Substitutions in an antibody Fv modelled against an HI1506-related protein

The target is an HI1506-related protein from Pseudomonadota, possibly a single domain of it: MPQFIRITAKPREGFRRAGMHHPATAVDHPIDTLSDEDIAALKGEPRLIVETVEIDTPAPAKKVPAKKVAQTK

The starting Fv, with its heavy chain (HC) and light chain (LC) each numbered sequentially: VH: EVQLLESGGGLVQPGGSLRLSCAASGFTLSSQLISWVRQAPGKGLEWVSAIIGRGSYAYYADSVKGRFTISRDNSKNTLYLQMNSLRAEDTAVYYCARFTPFGSGGRTLWGRGTLVTVSS VL: QSVLTQPPSVSAAPGQKVTISCSGSSSNIGYLGISWYQQLPGTAPKLLIYDSDQRPSGIPDRFSGSKSGTSATLGITGLQTGDEADYYCGTLVSDGISRVFGGGTKLTVL

Structure prediction before any mutation:
Amino acid sequence: MPQFIRITAKPREGFRRAGMHHPATAVDHPIDTLSDEDIAALKGEPRLIVETVEIDTPAPAKKVPAKKVAQTK
Amino acid sequence: EVQLLESGGGLVQPGGSLRLSCAASGFTLSSQLISWVRQAPGKGLEWVSAIIGRGSYAYYADSVKGRFTISRDNSKNTLYLQMNSLRAEDTAVYYCARFTPFGSGGRTLWGRGTLVTVSS
Amino acid sequence: QSVLTQPPSVSAAPGQKVTISCSGSSSNIGYLGISWYQQLPGTAPKLLIYDSDQRPSGIPDRFSGSKSGTSATLGITGLQTGDEADYYCGTLVSDGISRVFGGGTKLTVL
Repeated sequence: MPQFIRITAKPREGFRRAGMHHPATAVDHPIDTLSDEDIAALKGEPRLIVETVEIDTPAPAKKVPAKKVAQTK
Repeated sequence: EVQLLESGGGLVQPGGSLRLSCAASGFTLSSQLISWVRQAPGKGLEWVSAIIGRGSYAYYADSVKGRFTISRDNSKNTLYLQMNSLRAEDTAVYYCARFTPFGSGGRTLWGRGTLVTVSS
Repeated sequence: QSVLTQPPSVSAAPGQKVTISCSGSSSNIGYLGISWYQQLPGTAPKLLIYDSDQRPSGIPDRFSGSKSGTSATLGITGLQTGDEADYYCGTLVSDGISRVFGGGTKLTVL
């Protein structure tokens, strides 16, 4: 399953970090689109709650192209 | 300069196939969430498909599932959309777009589009 | 129809102000925020506003954005004839991957 980073800002108005405004409600971002530096900055930010989660997003094709196995074009 | 350039559009009959390409320059596709978005003539924007950067995970709108396949060739820094079983309603300008909000490259970037016409 | 609802058209005279609304739900606008795109005739869309109220470099400050709950607004002051275009709102869906767009608003400068 793909990994996501779940980010929730502690301030009610949200908080801007790593080039983005984060709301006070949890939002999931694909971890693969983040640099290691962005991940470290977000995890080290005391005004953010940051978790790594695995989310099973409903689309049959999203896991089929993995590896050398059997994805035909 | 940072750029996306689509190609491969053209005229095709219903039931036919076509492969679109999106060449990236000025940045590396492999760590980016890249999407295909289409626009039928005189209509609005419709998200079609996306591929996540480092993984092999592909995502599709319901209207194209089972018919379209998104893929990436990292050695050519190019995104592809294989379109099979084409229908008249697939007629549109197809854009590739980067919707990556983080880091110094966090701005949305659009290609100039390539026209696909599905007609008998 | 479009998941995000925009008025089909708006118009105003040069120098005036317009607002363009975008209404959605908690699973899109209420989830993260909104971007606005300008599409001049015959061209690709261009990012106008991101994160609901941020302007990219090169976008003049007469373009502004705001969001409240599940609704967003694009404001344009000091209208110019070159602002005639289609304007789309768009955002990430709560699945973290999919995107949805408004049906577009045609701006006419009279």

All structures and effects on binding described here are computed predictions, not measurements.

The first trial, HC Thr100Ile/LC Tyr31Arg, leaves predicted affinity essentially unchanged. In CDR-L1, LC Tyr31 packs against Val27 and hydrogen-bonds to the Asp28 backbone (residues without a chain label are the target's). In a shifted pose, the arginine bonds instead to Thr25 and the Ala26 backbone, perhaps an even exchange. HC residue 100, in CDR-H3, only grazes Thr33 in either form. The starting design remains the incumbent, the best so far and the basis for the next trial.

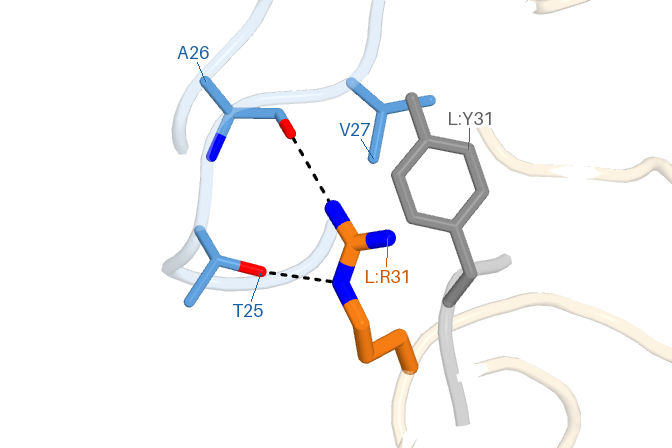
LC Tyr31Arg near Thr25, Ala26 and Val27, with the old side chain gray, the new one orange and target residues blue. Only one of the repeated predictions is pictured each time, with dashes for its possible hydrogen bonds; the text counts only contacts that most of the models share.

LC Tyr31Phe/Ile97Thr is predicted to bind more weakly and is set aside. No reliable pose emerges, so any explanation rests on the old contacts. Phenylalanine lacks the hydroxyl that probably bonds to Asp28, while threonine offers Phe4 less nonpolar surface than LC Ile97 of CDR-L3 does. Either change could be responsible.

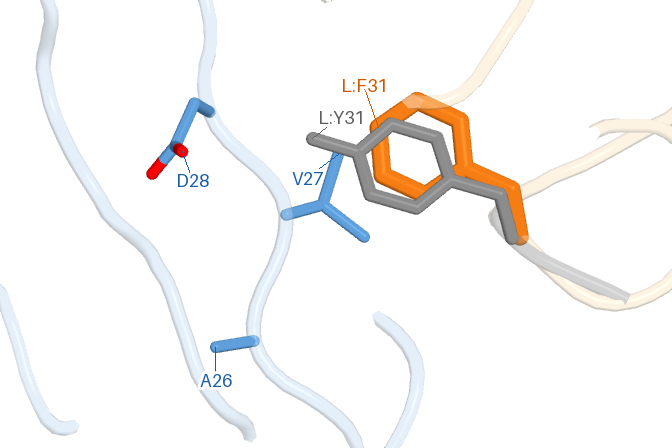
LC Tyr31Phe overlaid on the incumbent's pose, beside Ala26, Val27 and Asp28.

With LC Tyr31Ser/Leu32Tyr, predicted affinity rises, and the variant becomes the incumbent. The tyrosine effectively moves one place along CDR-L1. LC Leu32 packed against Met20, Val27 and His29; LC Tyr32 keeps Val27 and His29 and takes over the hydrogen bond to the Asp28 backbone, leaving LC Ser31 only lightly engaged. Combining packing and a polar anchor in one side chain may outweigh the CDR-H2 contacts with Pro30 and Thr57 that are lost as the pose shifts.

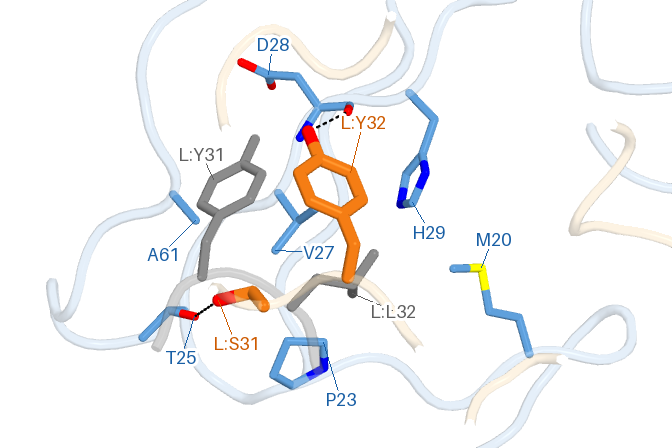
LC Tyr31Ser/Leu32Tyr with Met20, Pro23, Val27, Asp28 and His29.

LC Tyr32Phe/Asp51Gly is expected to reduce affinity greatly, and the incumbent stands. In CDR-L2, LC Asp51 forms a salt bridge with Arg16, packs against Met20 and hydrogen-bonds to the His21 backbone. Glycine has no side chain to do this, and phenylalanine lacks the hydroxyl of LC Tyr32. The variant cannot be placed with confidence, plausibly because polar anchors are removed from both loops.

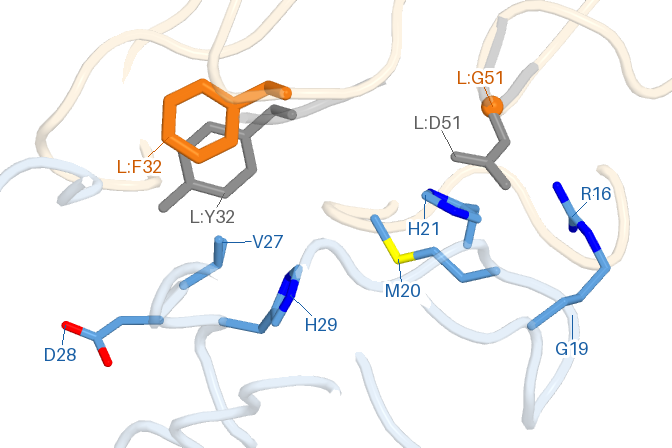
LC Tyr32Phe/Asp51Gly overlaid on the incumbent's pose, near Arg16, Met20, His21, Val27 and Asp28.

Predicted binding is also much weaker for HC Tyr57Asp/LC Asp51Ala, which is discarded. HC Tyr57, in CDR-H2, lies against Met1 and Pro2 and bonds to the Met1 backbone. A short, charged aspartate seems ill suited to that nonpolar terminus, and alanine cannot pair with Arg16. With no dependable pose, both explanations remain conjecture.

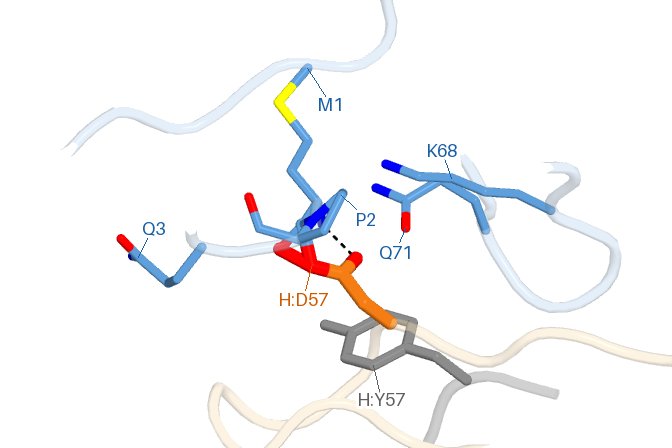
HC Tyr57Asp near Met1, Pro2 and Gln3.

For HC Ser31Arg/Tyr59Ile, predicted affinity falls, so neither substitution is kept. In CDR-H1, HC Ser31 only brushes Asp32, whereas the arginine reaches the Leu34 backbone with a hydrogen bond. In CDR-H2, however, isoleucine gives up the light touch of HC Tyr59 on Pro2, and the shifted pose costs HC Tyr57 its bond to Met1. The loosening of this loop may outweigh the new bond.

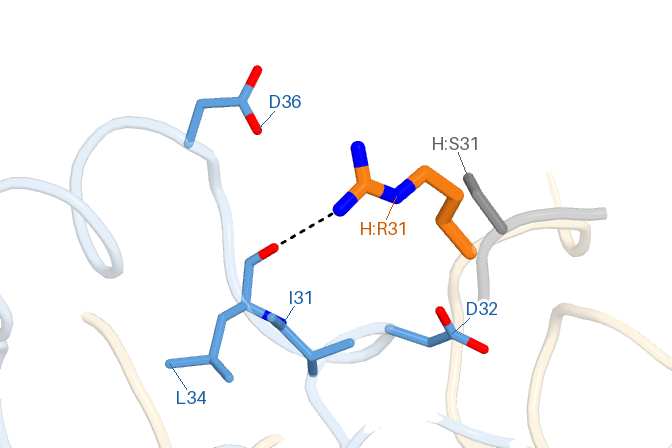
HC Ser31Arg with Asp32, Leu34 and Asp36.

LC Tyr32Leu/Ser94Gly is predicted to bind more weakly than the incumbent, which is retained. Leucine still packs against Val27 but loses His29 and the bond to Asp28, and this is probably the main cost. In CDR-L3, glycine forfeits only a glancing contact with Pro58. The pose shifts and HC Tyr59 regains Thr57, apparently too little to compensate.

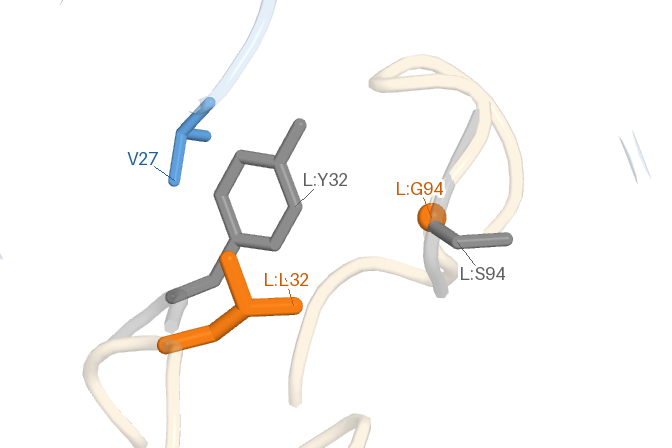
LC Tyr32Leu/Ser94Gly with Val27, the incumbent overlaid on the new pose.

HC Pro101Arg/Phe102Tyr is expected to reduce affinity sharply and is dropped. In CDR-H3, HC Pro101 rests on Thr33, and HC Phe102 sits among Ile7, Ala18, Met20, His22, His29, Leu34 and Leu42. A hydroxyl could be hard to accommodate in this largely hydrophobic pocket, and replacing proline with arginine adds both charge and flexibility beside it. The modelling settles on no clear pose.

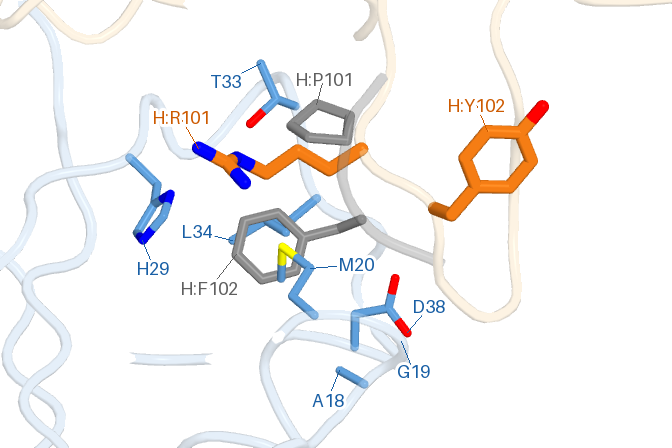
HC Pro101Arg/Phe102Tyr near Ala18, Met20, His29, Thr33, Leu34 and Asp38.

HC Ser31Lys/Phe102Tyr likewise gives far weaker predicted binding and an uncertain pose, and it is not kept. Here the lysine replaces a serine that scarcely meets Asp32. The tyrosine is common to this trial and the previous one, which suggests, without isolating the effect, that the pocket does not tolerate a hydroxyl at the tip of the ring.

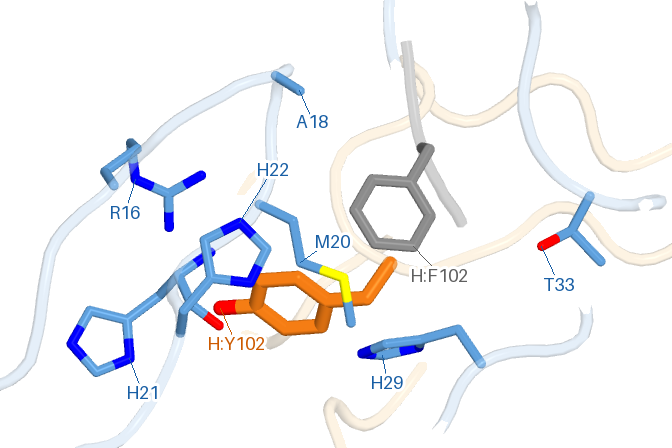
HC Phe102Tyr overlaid on the incumbent's pose, among Ala18, Met20, His22 and His29.

HC Ser104Pro/LC Asp95Gly is predicted to bind more tightly, and both substitutions are carried forward. HC residue 104, in CDR-H3, makes no stable target contact before or after. In CDR-L3, LC Asp95 packed against Pro58, while the glycine, in a shifted pose, lightly touches Phe4, Asp28, His29 and Pro30. These contacts do not explain the gain. Proline may stiffen its loop, or removing a negative charge may ease the approach to Asp28.

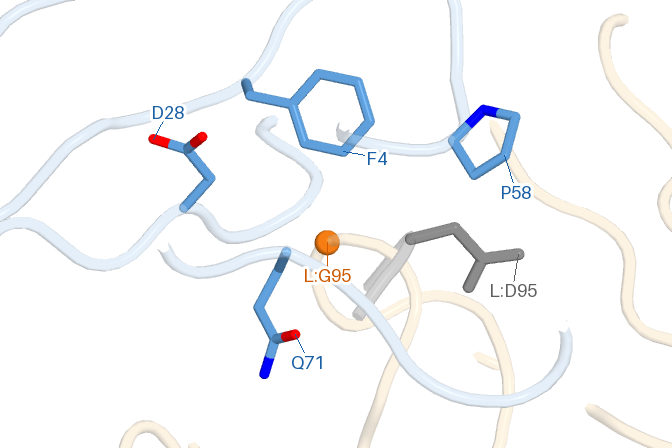
LC Asp95Gly with Phe4, Asp28 and Pro58.

Predicted affinity falls steeply with LC Ser31Ala/Gly96Leu, leaving the new incumbent in place. Alanine skims Pro23 and Val27 just as the serine did. In CDR-L3, LC Gly96 lay lightly against Asp28 and Pro30, whereas leucine packs on Pro58 and the pose moves. A bulky side chain may disturb a turn that depends on glycine, although the contacts alone do not account for so large a loss.

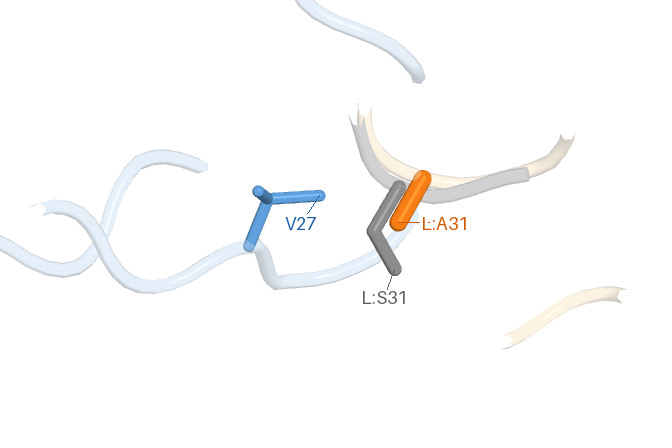
LC Ser31Ala beside Val27, the incumbent overlaid on the new pose.

HC Gly103Arg/LC Gly96Val is predicted to bind far more weakly and is also set aside. HC Gly103, next to the pocket-filling phenylalanine, forms a main-chain hydrogen bond with Ala18, a close approach that may leave no room for arginine. Valine again adds bulk at LC position 96, near Asp28 and Pro30. No trustworthy pose is available to separate the effects.

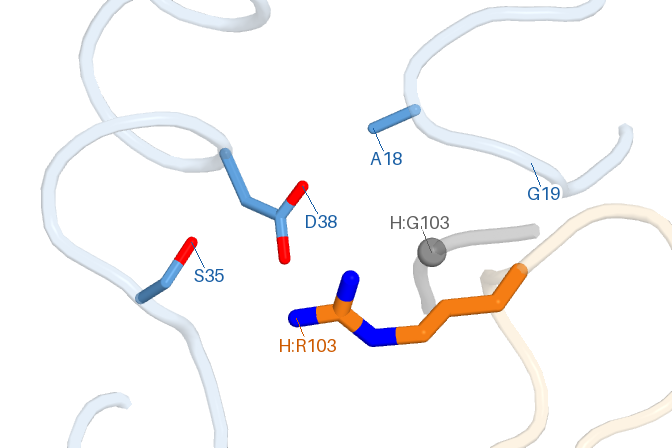
HC Gly103Arg overlaid on the incumbent's pose, near Ala18, Gly19, Ser35 and Asp38.

LC Tyr32Leu/Ser94Phe is expected to reduce affinity, and the incumbent is unchanged. In a shifted pose, phenylalanine packs against Pro58 and Val64, where serine only grazed Pro58. Leucine once more holds Val27 but loses His29 and Asp28. Since predicted binding weakens with either glycine or phenylalanine at LC position 94, the loss of LC Tyr32 is the likelier cause.

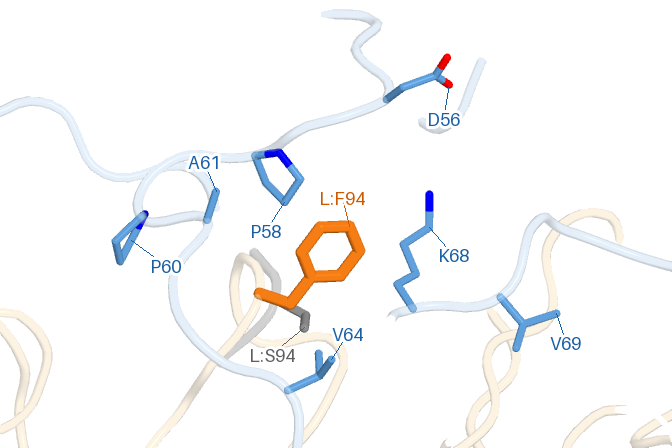
LC Ser94Phe with Pro58, Pro60 and Val64.

Predicted binding is stronger with HC Ser31Arg/LC Arg99Tyr, which becomes the incumbent. The new arginine replaces a faint contact with Asp32 by a salt bridge to Asp36, and HC Phe102 gains Thr33 as the pose adjusts. LC residue 99, in CDR-L3, has no steady target contact in either form. The salt bridge is an attractive explanation, but the same arginine did not form it when paired with HC Tyr59Ile, so LC Tyr99 or the changes adopted in between may help to position it.

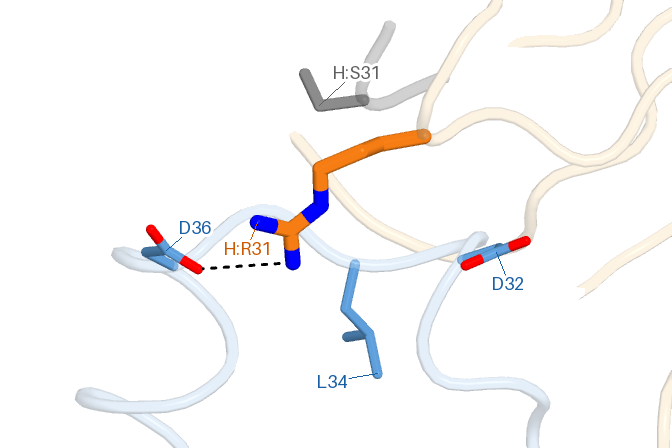
HC Ser31Arg beside Asp32, Leu34 and Asp36.

HC Tyr59Arg/LC Asp51Thr lowers predicted affinity greatly and is not adopted. HC Tyr59 now packs against Thr57 and Pro58, and arginine keeps neither. Threonine bonds to the Gly19 backbone but loses the aspartate's contacts with Arg16, Met20 and His21. The effects appear to spread as the pose shifts: HC Arg31 parts from Asp36, HC Pro101 from Met20 and HC Phe102 from Ile7.

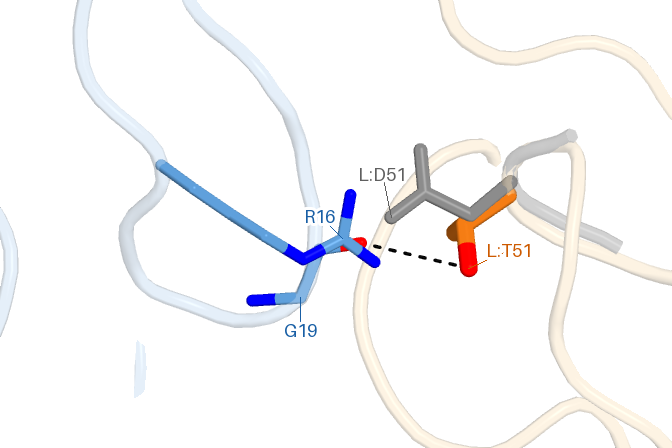
LC Asp51Thr with Arg16 and Gly19, the incumbent overlaid on the new pose.

For LC Ser31Ile/Tyr32Thr, predicted binding is much weaker, and the incumbent holds. Threonine, presumably too short, keeps none of the tyrosine's contacts with Val27, Asp28 and His29. Isoleucine only skirts Pro23 and Val27, although the serine packed against the latter. The shifted pose brings HC Leu33 onto Pro30, but CDR-L1 has largely let go.

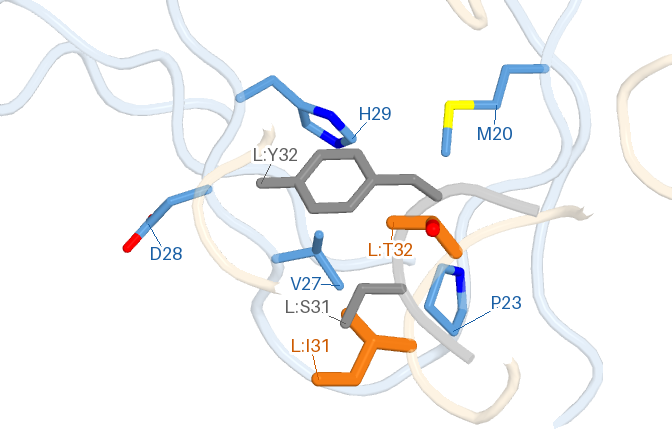
LC Ser31Ile/Tyr32Thr near Pro23, Val27, Asp28 and His29.

HC Phe102His/LC Asp51Ser is predicted to bind more weakly and is not retained. The smaller, more polar histidine still meets Met20, His29 and Leu34, but loses Ile7, His22, Thr33 and Leu42. Serine reduces the Arg16 salt bridge to a hydrogen bond and loses Met20 and His21, while HC Ile52 gains Asp32. Partial retention of both anchors may explain why the predicted loss is milder than in other trials at these positions.

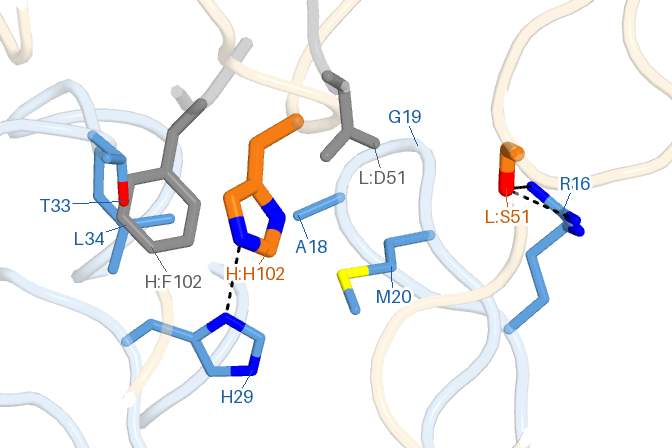
HC Phe102His/LC Asp51Ser with Arg16, Met20, His29 and Leu34.

The best design overall therefore carries HC Ser31Arg/Ser104Pro and LC Tyr31Ser/Leu32Tyr/Asp95Gly/Arg99Tyr. It is predicted to bind far more tightly than the starting Fv, with moderate confidence in the modelled interface.

Its sequence is: VH: EVQLLESGGGLVQPGGSLRLSCAASGFTLSRQLISWVRQAPGKGLEWVSAIIGRGSYAYYADSVKGRFTISRDNSKNTLYLQMNSLRAEDTAVYYCARFTPFGPGGRTLWGRGTLVTVSS VL: QSVLTQPPSVSAAPGQKVTISCSGSSSNIGSYGISWYQQLPGTAPKLLIYDSDQRPSGIPDRFSGSKSGTSATLGITGLQTGDEADYYCGTLVSGGISYVFGGGTKLTVL

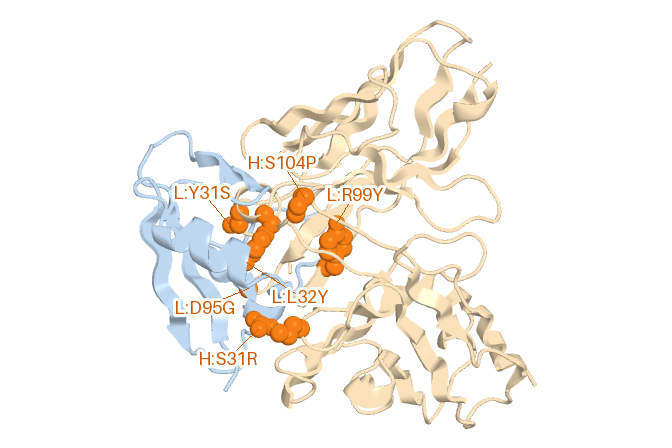
The final complex, with the target pale blue, the Fv pale orange and side chains that differ from the start as orange spheres.

Because every trial pairs substitutions, the preferences at single positions are inferences. The predictions favor a nonpolar aromatic ring at HC Phe102, filling the pocket around Ile7, Met20, Leu34 and Leu42, flanked by HC Pro101 and by HC Gly103 bonding to Ala18. They also favor an acidic side chain at LC Asp51, facing Arg16, and a tyrosine at LC position 32 that both covers Val27 and His29 and bonds to the Asp28 backbone. Support appears to come from HC Tyr57 and HC Tyr59 against the target's terminal stretches, LC Ile97 against Phe4, and a long basic side chain at HC position 31 when it can reach Asp36. The changes they disfavor are a more polar ring at HC position 102, loss of the charge at LC position 51, smaller residues in place of LC Tyr32 or the CDR-H2 tyrosines, and added bulk at HC Gly103 or LC Gly96.